# Mutating a nanobody at its interface with a GntR helix-turn-helix protein

The target is the helix-turn-helix regulatory protein GntR from Bifidobacterium: MKFSVSDDSDKPKYEQLKTQIRSAVYSGELTEGQALPSLRRLAAELGVSVLTVARAYDELADEGIVRNEQGRGTFVALRSGEVLRRRLLTKTRENLEEACAAAQRADISMQELEQMLAEIYADIEQQRLG

The starting nanobody (VHH) has 119 residues: EVQLVESGGGVVQPGGSLRLSCAASGSGFRLSIVLWYRQAAGIERELIATILSKGLIEYVDSVKGRFTISRDNSENTMYLQMNSLRAEDTGLYYCAALVLVDGEKREYWGQGTLVTVSS

In silico complex, binder last:
């Protein structure tokens, strides 16, 4: 698998790496129990400090995406059944952020937005047939 | 401002031991991730040990079984116990760390502590 980081991004390198690893787990490119490269190897491949990679791995472990195992390295921890849920939660948050930004530009109140959300959710619930 | 300070270097005979420390100056700062490097004269700096906040520890092969990294109970000081020292372990030892400061994680480097292994 191939990861990359860019000096031209407005995001720190450790955050860029976190996003790519998380996406690979959500897409199934990395699966539960699969080993990630060692800190030194990945740092060398990317041309970044070991601290950058260590931070990315450490924070992904806090998120439950990976687990660090003493003497063995770092492994994908997210169970396959949880992957879909995590992906959908991430997508839901992104869509809500976009909706809230648009609502604020249009001077739509919090109460109006809440009512719109309730109506949309109810419409979708009806379409699911149960 | 936060500074990382290494200490515990000195002169020892081959086979001896030293305990290095790396601490953030001031109170209330926690070390998250810590790396130990060493640099011998005329050689590039070598990463020798890494510890993550969740307990993963990695060592370079030349120090495995001889060096041990650990934290104090407050997590504001990191130790490197160096046993069975050899002449080739001579060098300037640096720590680098990710330190939590006012809710933000920031990278810091120490200035180094000298270890000399000589008969």

Residues are numbered sequentially along each chain, not by an antibody scheme. The site centers on a helical face of the target that runs from hydrophobic Val50, Leu51 and Ala54 to charged Arg55, Asp58, Glu59 and Asp62. It is flanked by the target's helical Leu39 and Arg40 and by a strand-and-loop segment from Asn68 to Gly73. The nanobody's CDR1 and CDR3 lie against the helical face, while CDR2 reaches from there to the strands. All structures and binding changes here are computed predictions, and none has been checked by experiment.

## Leu56Tyr/Lys105Arg

This pair of mutations, in CDR2 and CDR3, ranks far lower than the starting sequence. Binder Leu56 originally rests against target Asn68 and Gly73, while binder Lys105 lies along target Arg55 and forms a salt bridge with Glu59. The variant cannot be placed reliably on the target. Tyrosine adds bulk and a hydroxyl, and arginine keeps the charge but changes its geometry, so either could be responsible.

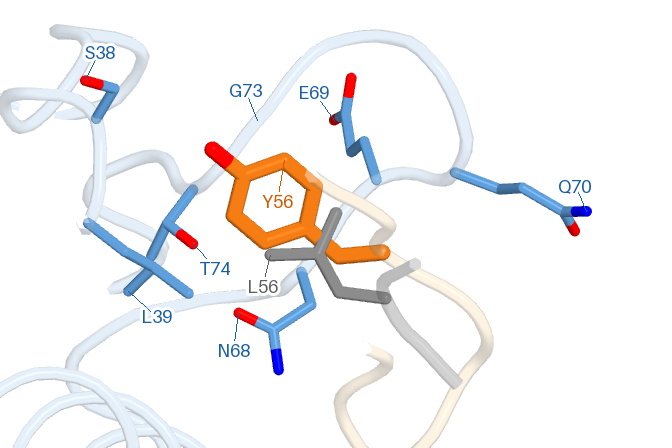
Leu56Tyr near target Asn68, Gln70 and Gly73, with the old side chain gray, the new one orange and target residues blue. The close-ups each come from a single predicted structure, whose polar contacts are dashed; the description keeps to bonds found in a majority of the models.

## Leu98Arg

Leu98Arg in CDR3 is predicted to bind far worse. The leucine packs against target Arg55, and with arginine in its place no dependable binding mode emerges. A likely reason is that a nonpolar contact has become a meeting of positive charges.

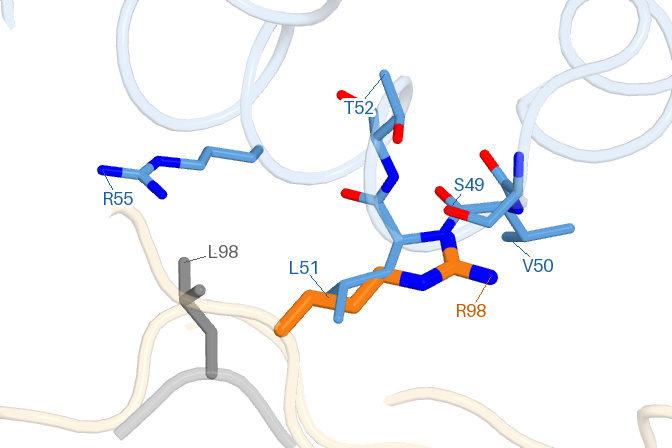
Leu98Arg laid onto the earlier design's pose, with target Leu51, Thr52 and Arg55.

## Ser32Asp

Predicted binding is reduced by Ser32Asp in CDR1. The serine only grazes target Asp58, yet replacing it leaves the pose uncertain. Even at this light contact, a new carboxylate would probably be repelled by the target's own.

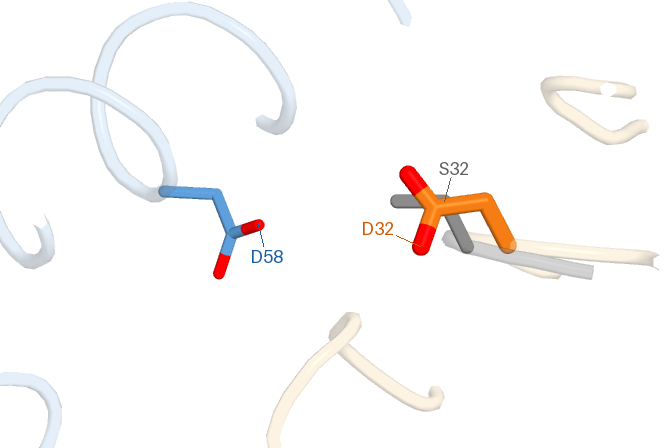
Ser32Asp beside target Asp58.

## Glu58Asp

Glu58Asp in CDR2 ranks higher and becomes the parent sequence. Binder Glu58 leans on target Leu39, whereas the aspartate lies against target Arg40 and makes a salt bridge with it. The charge is the same, so the shorter side chain seems to position the carboxylate better. The gain comes despite the loss of a backbone hydrogen bond between binder Lys54 and the target's own Asp58.

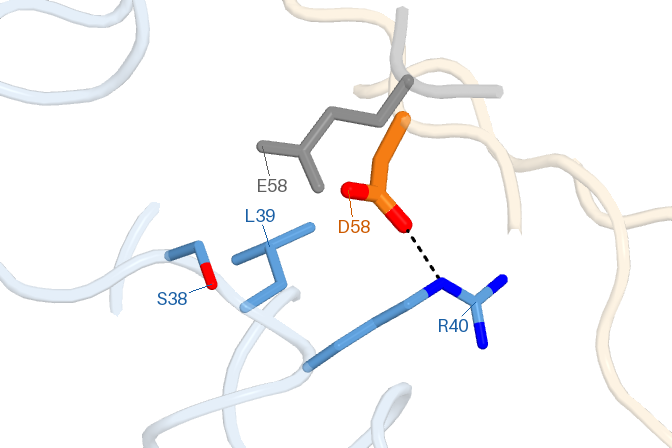
Binder Glu58Asp with target Ser38, Leu39 and Arg40.

## Ile33Lys/Lys105Asp

The calculation strongly disfavors Ile33Lys/Lys105Asp relative to the new parent sequence. In CDR1, Ile33 nestles among target Leu51, Ala54, Arg55 and Asp58, and in CDR3, Lys105 pairs with target Glu59. The variant has no trustworthy pose, and both changes are suspect. Lysine would bring charge into the middle of the interface, and aspartate would turn a salt bridge into a repulsion.

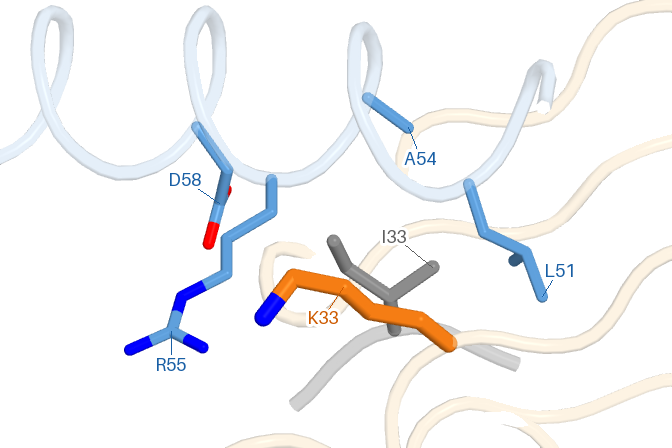
Ile33Lys among target Leu51, Ala54, Arg55 and Asp58.

## Leu35Asp

Leu35Asp in CDR1 is predicted to destabilize the complex severely. In the parent sequence, Leu35 makes a hydrophobic contact with target Leu51, while the variant finds no convincing fit. Aspartate presumably pays to shed water against a side chain that offers no polar partner.

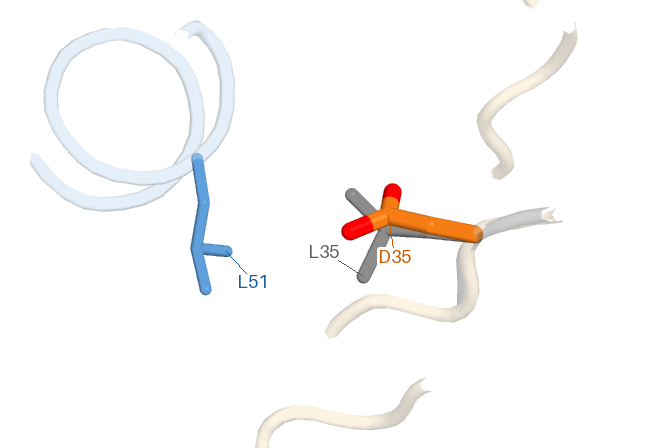
Leu35Asp superimposed on the earlier design's pose, next to target Leu51.

## Leu56Glu

With Leu56Glu in CDR2, the design ranks far lower. Leucine covers target Asn68 and Gly73, but where the glutamate would sit is unresolved. The strand surface appears to suit a nonpolar cover much better than a strongly hydrated acid.

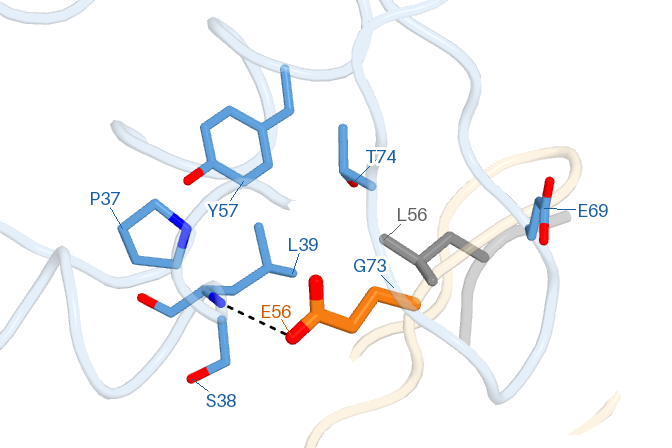
Leu56Glu near target Leu39, Tyr57, Glu69 and Gly73.

## Glu107Leu

Glu107Leu in CDR3 is predicted to bind better, and it joins Glu58Asp in the parent sequence. Both side chains contact target Leu51, but leucine matches its hydrophobic character, which plausibly explains the improvement. Over in CDR2, binder Lys54 also regains its backbone hydrogen bond to target Asp58 and picks up packing against Ala61 and Asp62, so the effect may not be wholly local.

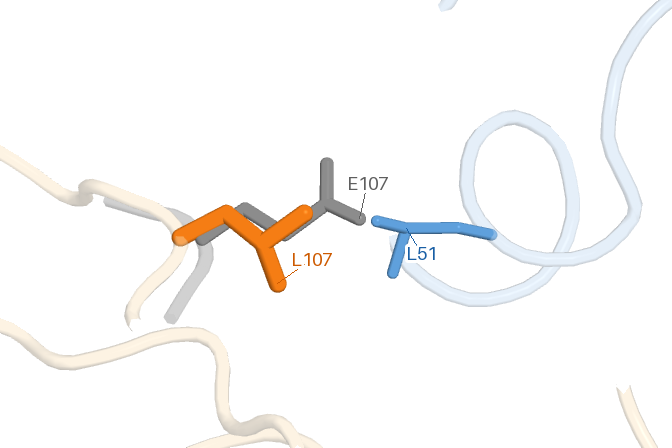
Glu107Leu against target Leu51.

## Leu52Asn

Predicted binding is sharply reduced by Leu52Asn in CDR2. Leu52 sits on target Ala54 and Asp58, and the variant yields no well-defined complex. Asparagine is close to leucine in size, which points to polarity as the problem beside the alanine's methyl group.

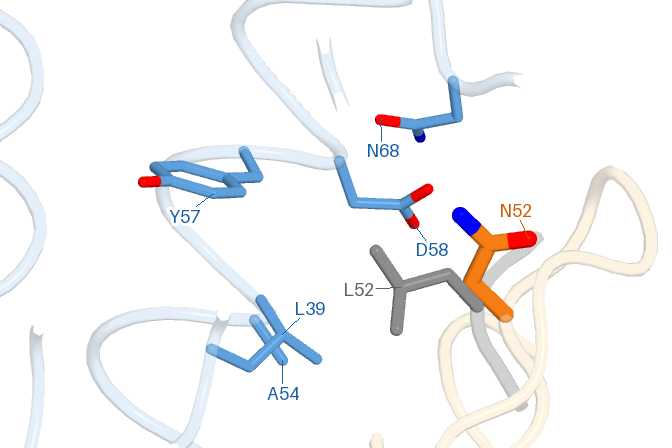
Leu52Asn laid onto the earlier design's pose, with target Ala54, Tyr57 and Asp58.

## Thr50Asp

Thr50Asp, also in CDR2, is heavily disfavored by the calculation. The threonine only brushes target Val50 and Ala54, and the variant's placement is uncertain, so lost contacts hardly explain the size of the drop. The cost may come from trapping a charge beside the hydrophobic patch.

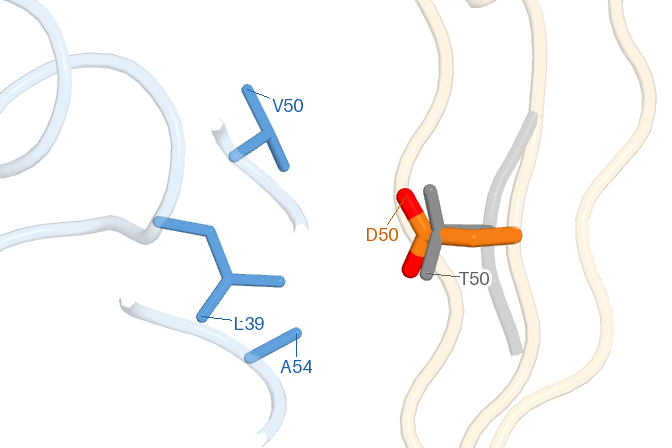
Binder Thr50Asp overlaid on the earlier design's pose, with target Leu39, Val50 and Ala54.

## Gly55His

The CDR2 variant Gly55His ranks far below the parent sequence. Gly55 makes only marginal contact with target Gln70, and the histidine variant cannot be positioned with confidence. The contacts say little here. The loop may need a backbone conformation that favors glycine, or it may lack room for a ring.

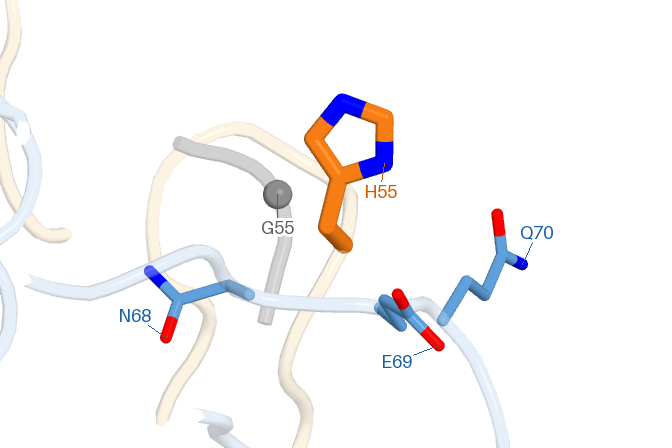
Gly55His near target Asn68, Glu69 and Gln70.

## Leu52Lys

Leu52Lys is predicted to bind much worse. The leucine's neighbors are target Ala54 and Asp58, and although lysine could in principle pair with that acid, no reliable pose results. As with asparagine, giving up hydrophobic packing seems to cost more than a polar group can recover.

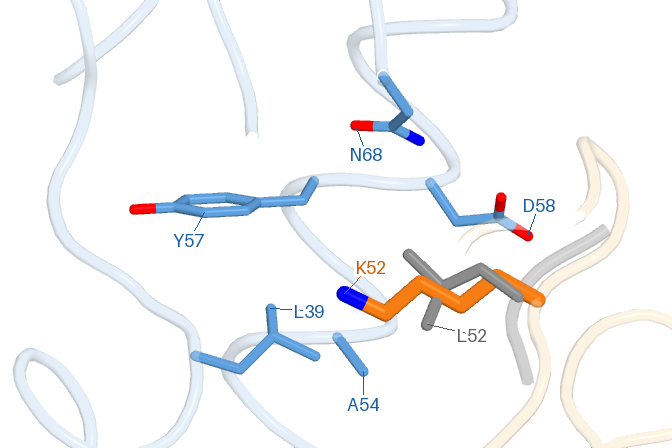
Leu52Lys placed on the earlier design's pose, with target Ala54, Tyr57 and Asp58.

## Leu56Phe/Ile57Thr

Leu56Phe/Ile57Thr in CDR2 is favored by the calculation, and both mutations enter the parent sequence. Before the change, Leu56 touches target Leu39, Asn68 and Gly73. The phenylalanine leaves Leu39 and spreads over Asn68, Glu69, Gln70 and Gly73, as a flat ring can on a strand surface. Binder Thr57 keeps the backbone hydrogen bond to target Gln70 and replaces isoleucine's packing there with a side-chain hydrogen bond.

Meanwhile, binder Lys54 loses its backbone bond to target Asp58 and its packing against Ala61 and Asp62. This variant alone cannot show which mutation brings the gain.

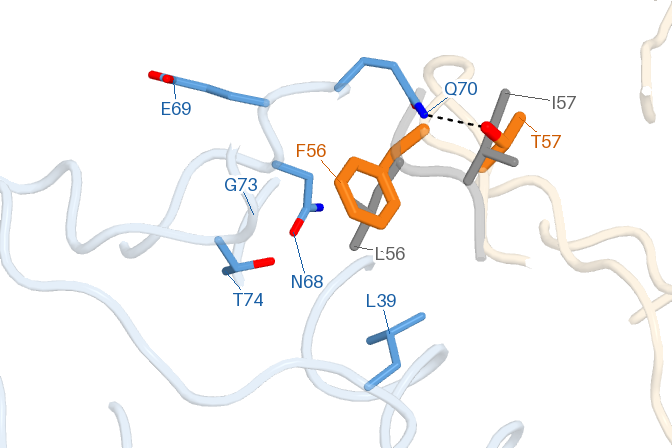
Leu56Phe/Ile57Thr with target Asn68, Glu69, Gln70 and Gly73.

## Leu35Val/Leu52Thr

Together, Leu35Val and Leu52Thr are predicted to destabilize the complex greatly. Binder Leu35 reaches target Leu51, and binder Leu52 reaches target Ala54 and Asp58, whereas the variant settles into no clear arrangement. Both replacements are shorter and beta-branched and may leave gaps, and threonine also adds polarity. Their effects cannot be separated.

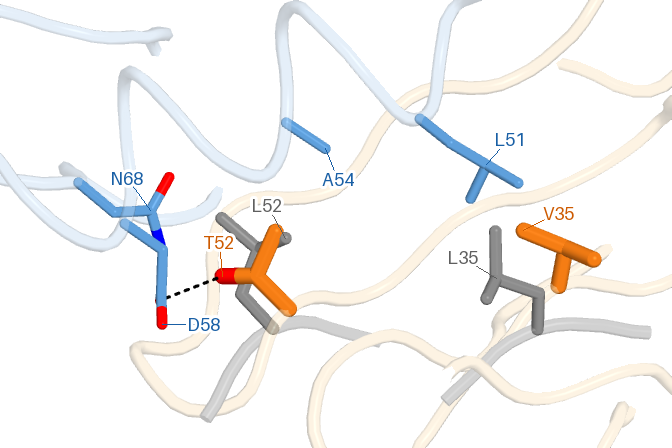
Leu35Val/Leu52Thr with target Leu51, Ala54 and Asp58.

## Thr57Ile

Predicted binding is essentially unchanged by the reversion Thr57Ile, so the parent sequence keeps threonine. The backbone hydrogen bond to target Gln70 survives, while the side-chain bond disappears. Binder Ser32 also loses a hydrogen bond to target Asp58, and binder Ile33 and Leu52 lose their packing against target Ala54, at no evident cost. Because this variant retains Phe56, the phenylalanine probably accounts for most of the gain from Leu56Phe/Ile57Thr.

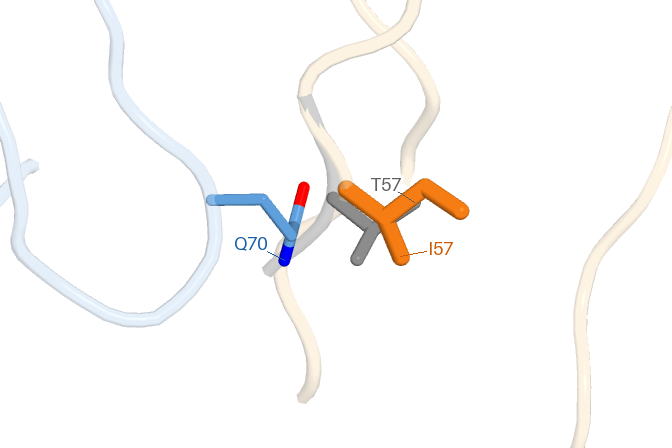
Thr57Ile beside target Gln70.

## The design with Glu58Asp/Glu107Leu/Leu56Phe/Ile57Thr

The best design overall has this sequence: EVQLVESGGGVVQPGGSLRLSCAASGSGFRLSIVLWYRQAAGIERELIATILSKGFTDYVDSVKGRFTISRDNSENTMYLQMNSLRAEDTGLYYCAALVLVDGEKRLYWGQGTLVTVSS

It ranks far higher than the starting nanobody, and its interface is predicted with confidence.

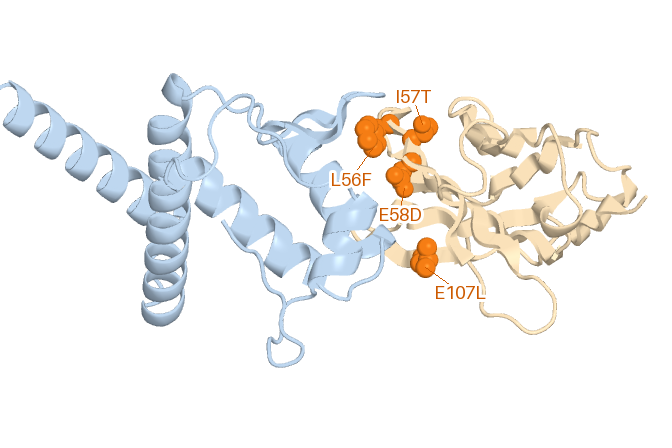
The whole final complex, with the target pale blue, the binder pale orange and the mutated side chains Phe56, Thr57, Asp58 and Leu107 as orange spheres.

## What this target wants from a binder

The predictions favor a hydrophobic center against the target helix. Binder Ile33, Leu35 and Leu107 gather around target Leu51, binder Ile33 and Leu52 cover target Ala54, and binder Leu98 lies along target Arg55. Over the target's strands, binder position 56 does best with a nonpolar side chain, apparently phenylalanine ahead of leucine. Position 57 accepts threonine or isoleucine, both of which keep the backbone bond to target Gln70.

Around that center, the favored polar groups have specific partners. Binder Asp58 pairs with target Arg40, which also meets framework Leu47 and Val60. Binder Lys105 pairs with target Glu59, and binder Ser32 and Ser53 hydrogen-bond to target Asp58.

The predictions argue against acids at binder positions 32, 35, 50 and 56, asparagine or lysine at 52, arginine at 98 and histidine in place of Gly55. The case against Lys33, Val35, Thr52, Tyr56 and replacements of Lys105 is less certain, since each appears only alongside another mutation. Overall, the calculations favor keeping the center nonpolar and placing charge where it can reach an opposite charge on the target.